The surface this minibinder covers belongs to a polyketide cyclase/dehydrase from Bacteroidota. It is a helical stretch bearing aromatic, aliphatic and polar side chains, together with neighbouring strands and a glycine-containing loop.

Here is the target: MRINEKAPVFQRKEIRIQASPEKVWEVLTNIEKWPEWNNKISKSSAETSIKKGTVFNWKTGGSMIKSKIHTFQPYHLFGWTGKAFGASAIHNWNLYPTEEFTIVSVEESMEGWVAGLFKTQMNKKLGNDMGFWLKRLKLRVEECNLLD

And here is our starting binder, 94 residues long: SKQNTPEGVIQRLKEAIKRLKKLEKTSAEKEQVRMLRIAVEEYLKIFKKVGGDLEEHIQKSLKKVKKWLKKQGYTDDEIDALAFPIKFTAYGNN

Predicted complex (target, then binder):
Amino acid sequence: MRINEKAPVFQRKEIRIQASPEKVWEVLTNIEKWPEWNNKISKSSAETSIKKGTVFNWKTGGSMIKSKIHTFQPYHLFGWTGKAFGASAIHNWNLYPTEEFTIVSVEESMEGWVAGLFKTQMNKKLGNDMGFWLKRLKLRVEECNLLD
Amino acid sequence: SKQNTPEGVIQRLKEAIKRLKKLEKTSAEKEQVRMLRIAVEEYLKIFKKVGGDLEEHIQKSLKKVKKWLKKQGYTDDEIDALAFPIKFTAYGNN
């Protein structure tokens, strides 16, 4: 499921992580451990094992979000849809290995009446939060590599 | 600047209420829009009565509107969901 680049709120960011896509994937998809390395996430839990169709609930910035995994292709594509008050989102992670590192790309679009009404503030917040998430993922994954 | 003053917050809240009333008439999500309009209207009422530094003013008013919503029977999840758009409106473009 692709993001809507014409939505009132959308962001795309990427980072280079000095690790295999398998290592990045293991950290990224362990949803219940997100609060251990991203302190902007206070809760995260899934009702079943992580796969296409799994529903999980998480809390960031005081907002409870209910999400459903739409794509789960190990070491490559991890995507979900999210629902919050007056807004819905498509959130996608893409992993691209190179010879020296993994390129990790994250993108999200938000639409709905709240997103339309508050697009400037929500775009700024989304961009900042995504950048923070990428930085924290990199630090966590590269820390794990050093301990090996 | 005038954006970062109690008067600026009041003006943004009034403008948000006007936009919400208009949206409420046409939206498929009119119940959610109505919920937010009512919450913003109460926040504005509270904000006009509370004093202090702008940041303290905003945060005290937010606490009070959350307590008011609880008394109206809203769940904690509904209150959390309503609080974020109110916060966006109060702080403006930040």

Every structure and every change in binding we will discuss is a computational prediction, and none has been measured.

At the outset, the binder's helix 1 rests against target W113 and L117, and helix 2 against target F85 and W113. Helix 4 runs from target K59, past F85, to F118, Q121 and M122. Each step mutates the best design so far and is judged against it.

We begin with A to T at position 16, in helix 1, which is predicted to bind much more tightly. The alanine has no lasting contact with the target, while the threonine just reaches target F118. Elsewhere, binder N93 gains a backbone hydrogen bond to target K124. The larger side chain may fill a little space beside the ring, though so light a touch hardly explains so large a gain. We keep T16.

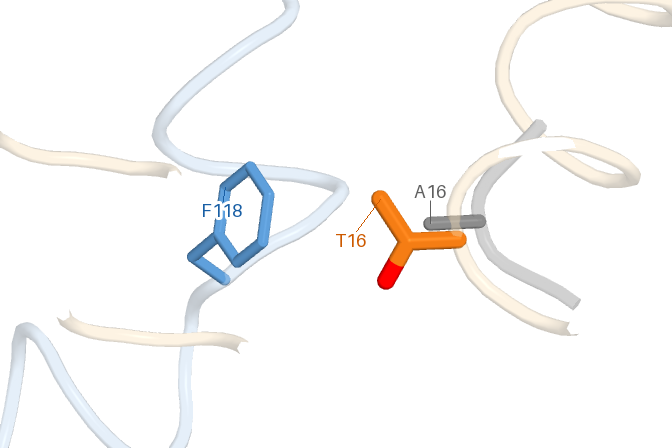
A to T at position 16 beside target F118, with the old side chain in gray, the new one in orange and the target in blue. These views use one predicted model apiece and draw its polar contacts as dashes; only those that persist from model to model count as bonds in the text.

The next step pairs R to K at position 19 with F to S at position 84, and the result ranks better. In helix 1, lysine lies against target L117 as arginine did. In helix 4, the phenylalanine's packing against target K125 gives way to a serine grazing target G61, and binder N93 loses its hydrogen bond. These contacts offer no clear reason for the gain, and we cannot credit either mutation alone. Both are carried forward.

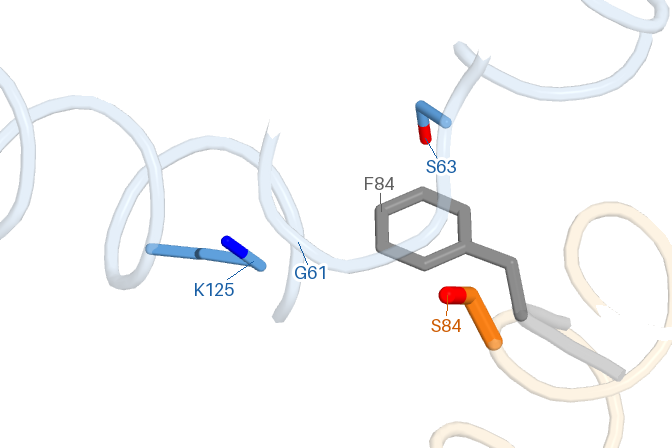
F to S at position 84, with target G61, S63 and K125.

Now take L to Y at position 20 and L to M at position 23. Together they are predicted to impair binding severely. These helix 1 leucines lie against target L117 and W113 respectively, and neither replacement holds a contact. The binder shifts, separating its K19 from target L117 and its D80 from target G62, and breaking the salt bridge from its D77 to target K59. The leucines stay.

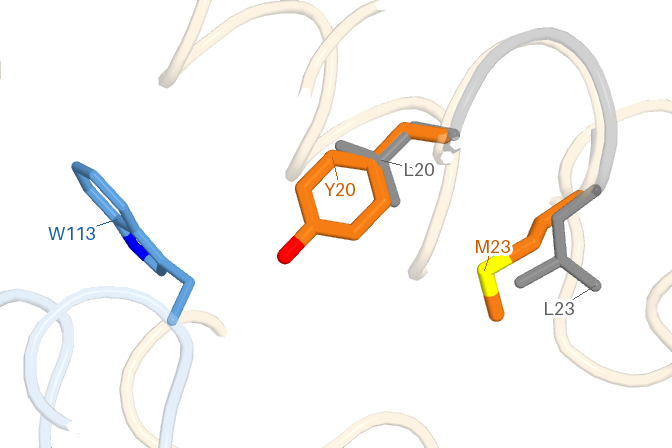
L to Y at position 20 and L to M at position 23 near target W113, with the old binder laid onto the new pose.

We then combine K to L at position 19, L to W at position 36 and P to W at position 85. This design ranks far worse. Position 19 still meets target L117. Binder W36 adds target F85 and V114 to the leucine's W113 and F118, while binder W85 trades target F118 for V114 and M122. But helix 4 loses contacts at D77, D80 and F88, so the big rings may keep it from settling.

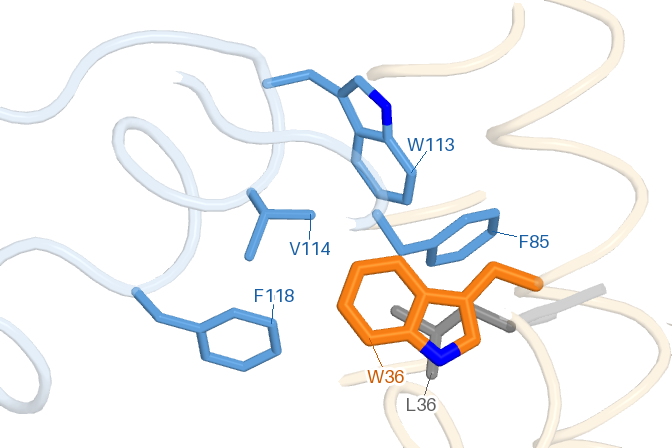
L to W at position 36, among target F85, W113, V114 and F118.

With Q to V at position 32, in helix 2, the design is predicted to bind far more weakly. Glutamine lies against target F85 and W113 and hydrogen-bonds to the tryptophan. Valine makes no persistent contact, and the binder adopts a different pose. A short, branched hydrocarbon has neither glutamine's reach nor its amide, and either loss could matter.

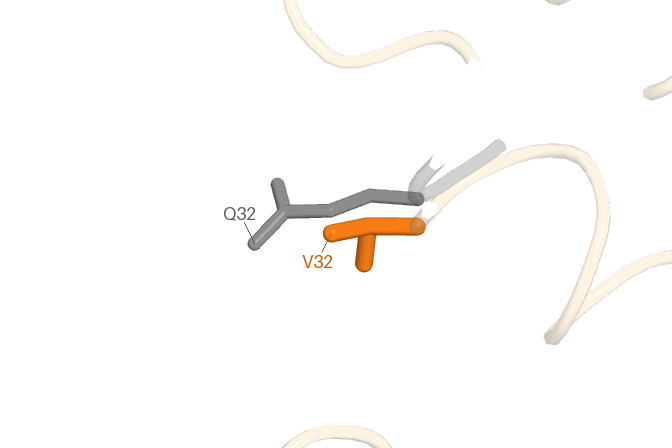
Q to V at position 32, with the old binder laid onto the new pose and no target residue near enough to draw.

Close by, E to Q at position 29 comes with V to G at position 33, and the pair is predicted to be strongly deleterious. Loop residue 29 stays against target W113, but glycine scarcely reaches the ring that valine covered. Glycine removes hydrophobic surface and tends to loosen a helix, making it the likelier cause, although the lost charge at 29 may contribute.

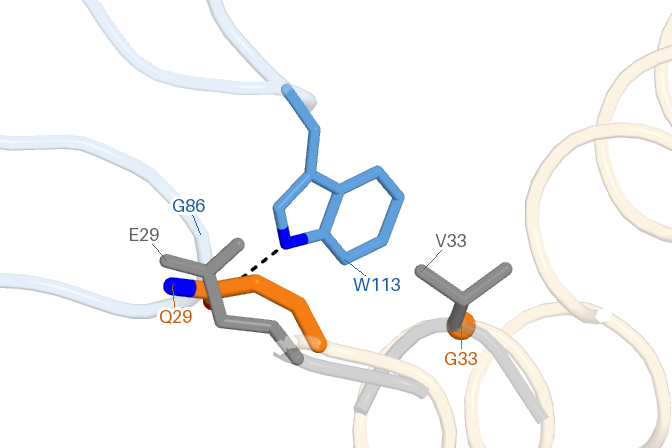
E to Q at position 29 and V to G at position 33, with target G86 and W113.

What about V to F at position 33, D to K at position 77 and D to E at position 80? The variant ranks much worse. Beforehand, the valine contacts target W113 and both aspartates form salt bridges with target K59. Afterwards the binder cannot be placed reliably, so we have no new contacts to read. Repulsion between lysines and crowding at the tryptophan are both plausible.

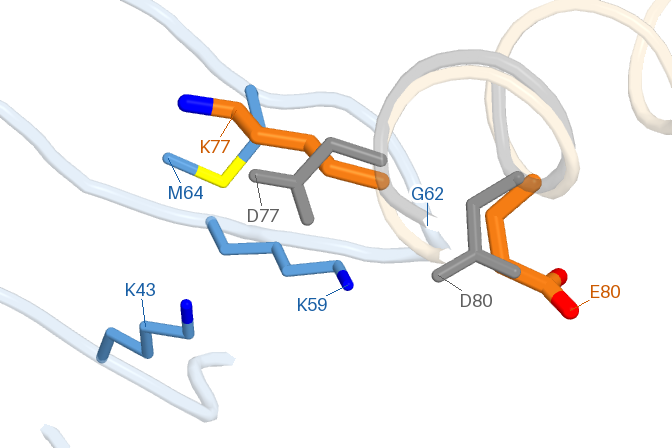
D to E at position 80 and D to K at position 77, laid onto the earlier pose beside target K43, K59, G62 and M64.

Back in helix 1, T to F at position 16 is predicted to impair binding. Phenylalanine presses against target F118, which threonine only brushed. However, binder L20 comes off target L117, and binder F88 loses its backbone hydrogen bond to target Q121. Since threonine outranks both alanine and phenylalanine, an intermediate size seems to suit this spot.

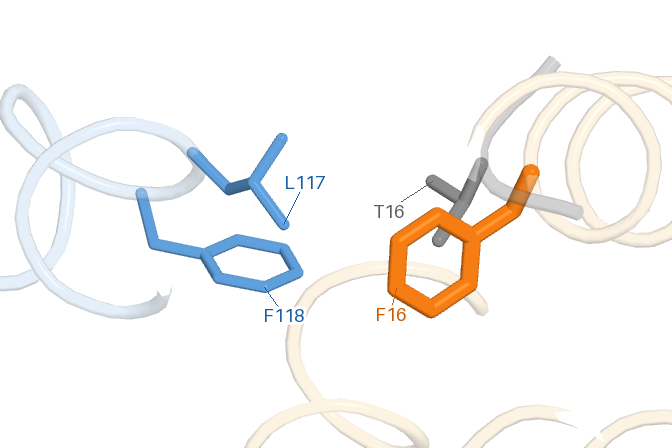
T to F at position 16, next to target L117 and F118.

Our next mutations are L to Y at position 36 and T to Y at position 89, and predicted binding is much weaker. Binder Y36 keeps target W113 and F118 and adds F85, while binder Y89 makes fuller contact with F118. Binder S84 also gains a hydrogen bond to target S63. Yet helix 4 again loses contacts at D77, D80 and F88, suggesting that added bulk disturbs its seating.

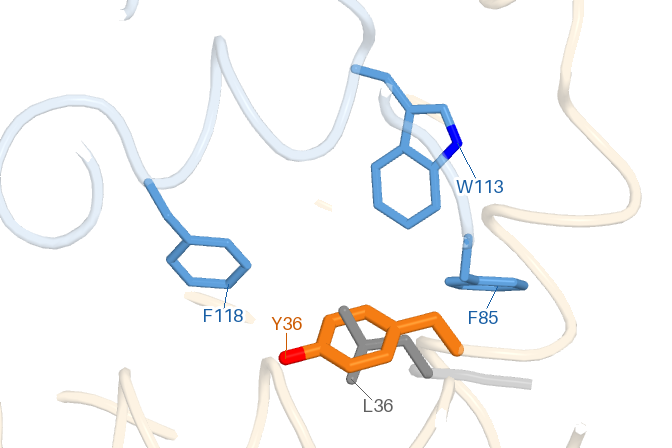
L to Y at position 36, with target F85, W113 and F118.

Consider E to M at position 29, V to A at position 33 and L to F at position 36. The combination is predicted to be highly deleterious. Methionine maintains contact with target W113, alanine nearly loses it, and phenylalanine adds target F85. Binder L20 now reaches W113 too, but binder D77 leaves target K59 and M64. Every aromatic tried at 36 has accompanied a large drop, though always alongside other mutations.

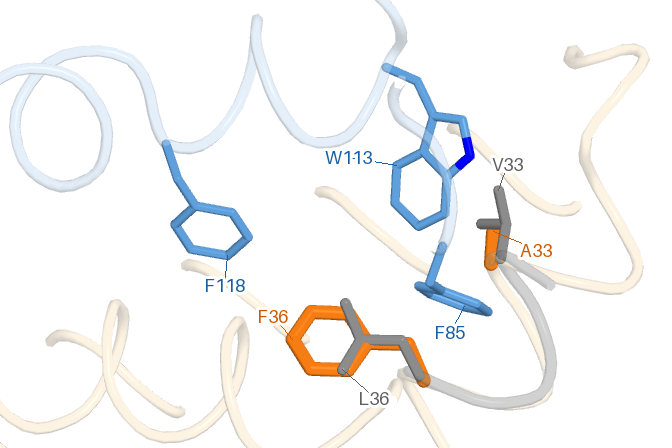
L to F at position 36 and V to A at position 33, with target F85, W113 and F118.

When V to Q at position 33 joins G to Y at position 92, the design ranks worse. Glutamine still lies against target W113, and loop residue 92 swaps a glancing contact with target Q121 for one with K124. Binder L20 and S84 gain contacts, but L23 leaves target W113 and D77 leaves target K59 and M64. A polar amide may cover the tryptophan less well than valine, though this step cannot isolate that effect.

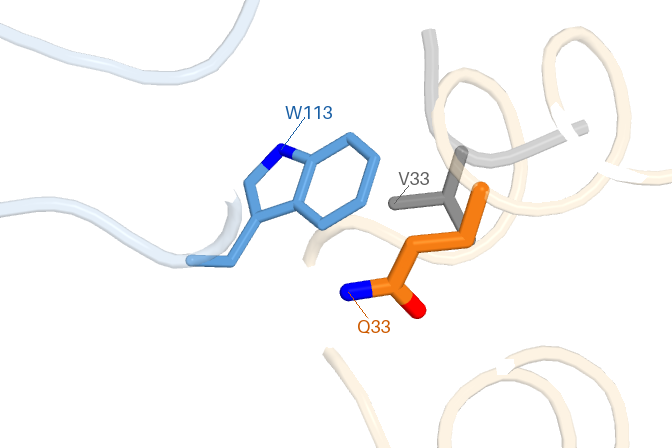
V to Q at position 33, beside target W113.

On its own, L to V at position 20 is predicted to be neutral. The shorter valine only skims target L117, where leucine was well seated, so close packing here is apparently dispensable. With nothing gained, the best design so far retains leucine.

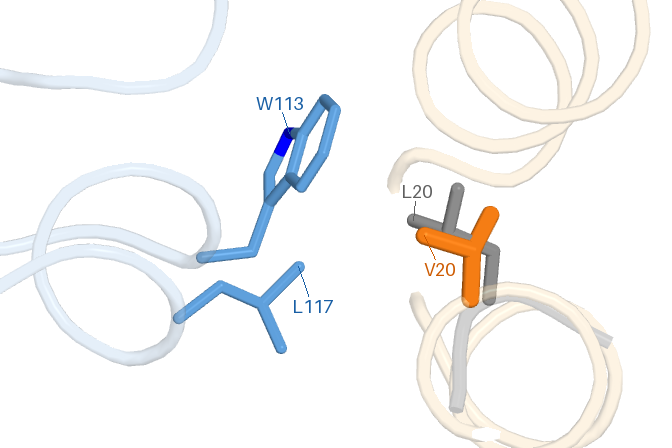
L to V at position 20, with target W113 and L117.

Next come K to V at position 19, S to T at position 84 and N to W at position 94, which leave predicted binding about the same. Valine keeps the contact with target L117, threonine grazes target G61 and G62, and the terminal residue stays at the fringe of target K124. The contacts change little, in keeping with the outcome, and none of these mutations is kept.

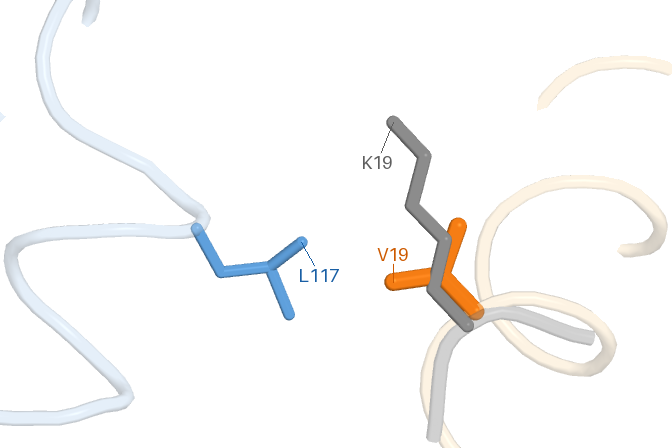
K to V at position 19, beside target L117.

In helix 4, F to E at position 88 is predicted to weaken binding greatly. The phenylalanine nestles among target F118, Q121, M122 and K125, with a backbone hydrogen bond to Q121. Glutamate manages only faint contact with Q121 and K125. Despite the nearby lysine, this site appears to reward a broad nonpolar surface over an opposite charge.

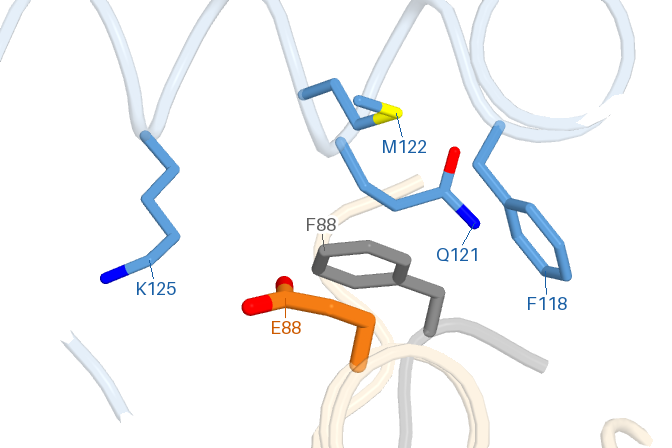
F to E at position 88, among target F118, Q121, M122 and K125.

We return to helix 1 for L to F at position 20, which ranks far worse. The ring retains target L117 and adds F118, but binder K19 loses target L117, D77 its salt bridge to target K59, and D80 its contact with target G62. Given that valine is tolerated, the trouble is probably excess bulk, which would also fit the earlier tyrosine variant.

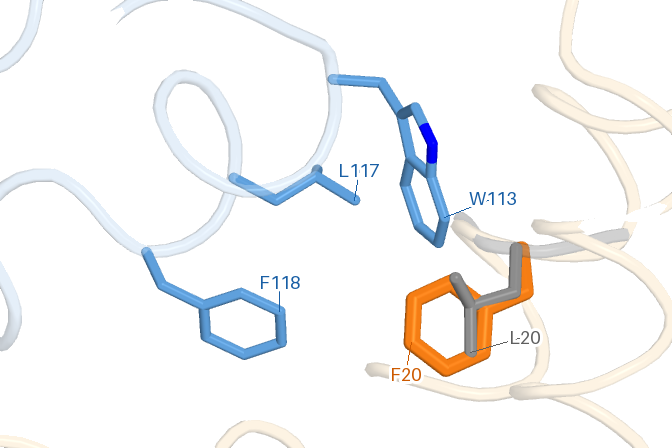
L to F at position 20, with target W113, L117 and F118.

Another step brings L to W at position 20, E to I at position 29 and M to F at position 35. This binder is predicted to bind much more weakly. Tryptophan still meets target L117 and isoleucine target W113, but phenylalanine hardly reaches target F85, where methionine sat snugly. The pose moves, and binder K19, L23 and D77 lose contacts. Bulk at 20 is again a reasonable suspect, though the other mutations may share the blame.

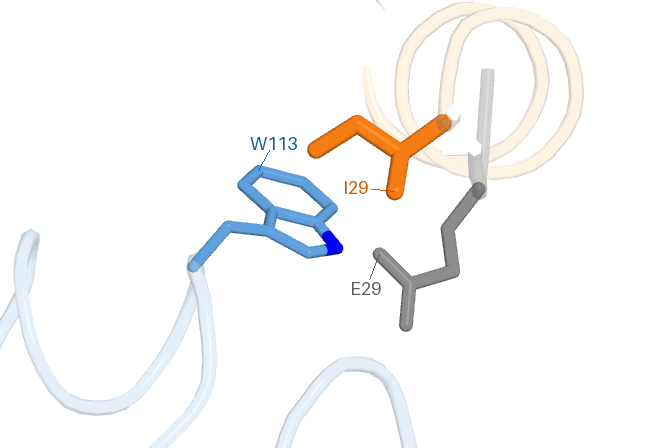
E to I at position 29, beside target W113.

Now we have M to L at position 35, S to V at position 84 and P to N at position 85. Together they are predicted to be beneficial. Valine settles against target G62, where serine only grazed G61, and asparagine preserves proline's contact with target F118. Leucine has less contact with target F85 than methionine had, and binder L23 leaves target W113. Better packing on the glycine loop might help, as might removing a proline from helix 4, but we cannot separate them. All three are carried forward.

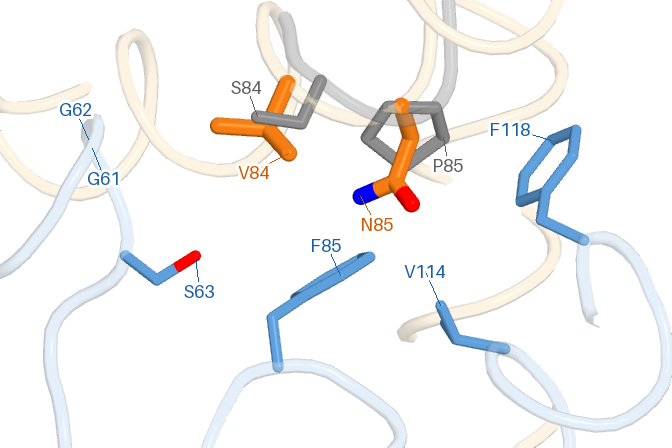
P to N at position 85 and S to V at position 84, with target G61, G62, S63, F85, V114 and F118.

Also in helix 4, A to S at position 81 ranks about level with the best design so far. Alanine sits against target F85, whereas serine lightly touches target G62, S63, M64 and F85. The hydroxyl seems to fit without adding anything, so alanine stays.

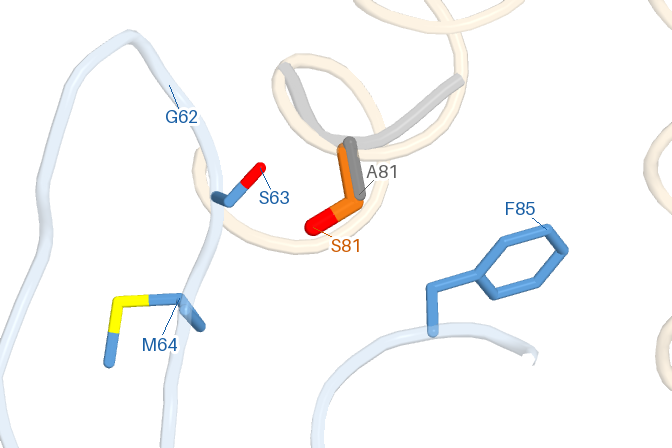
A to S at position 81, with target G62, S63, M64 and F85.

The best design overall therefore carries T16, K19, L35, V84 and N85. It is predicted to bind far more tightly than the start, and its interface is modelled with confidence.

Here is its sequence: SKQNTPEGVIQRLKETIKKLKKLEKTSAEKEQVRLLRIAVEEYLKIFKKVGGDLEEHIQKSLKKVKKWLKKQGYTDDEIDALAVNIKFTAYGNN

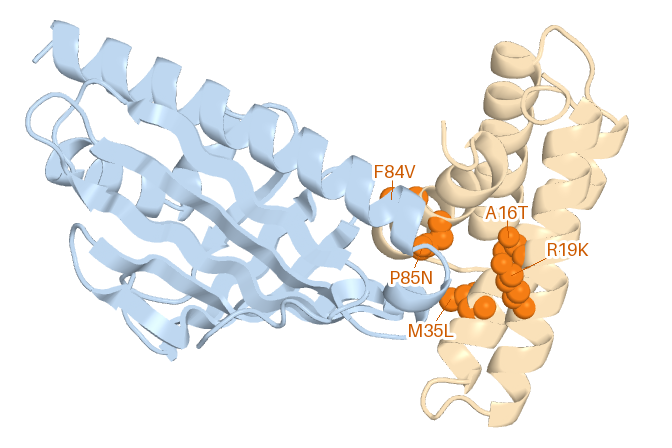
The whole final complex, with the target in pale blue, the binder in pale orange and the side chains that differ from the start as orange spheres.

So what does this target want from a binder? The predictions most clearly favor glutamine at binder position 32, spanning target F85 and W113, and phenylalanine at 88, set among target F118, Q121, M122 and K125. They also favor the modest bulk of threonine at 16, beside target F118, and an aliphatic residue at 20, beside target L117.

On the less direct evidence of combined mutations, they favor valine at 33 and leucine at 36 against target W113, and aspartates at 77 and 80 facing target K59, with D77 also pairing with target K43. Binder L35, V84 and N85 are favored as a set, while positions 19 and 81 appear to allow some variation.

The predictions argue against valine at 32, a negative charge at 88 and aromatic rings at 16 or 20. They probably also disfavor rings at 36, very small residues at 33 and a positive charge at 77. Larger side chains here often gain a local contact while others disappear, so the favored binder meets the target's exposed rings with mostly medium-sized side chains and keeps helix 4 seated from D77 to F88.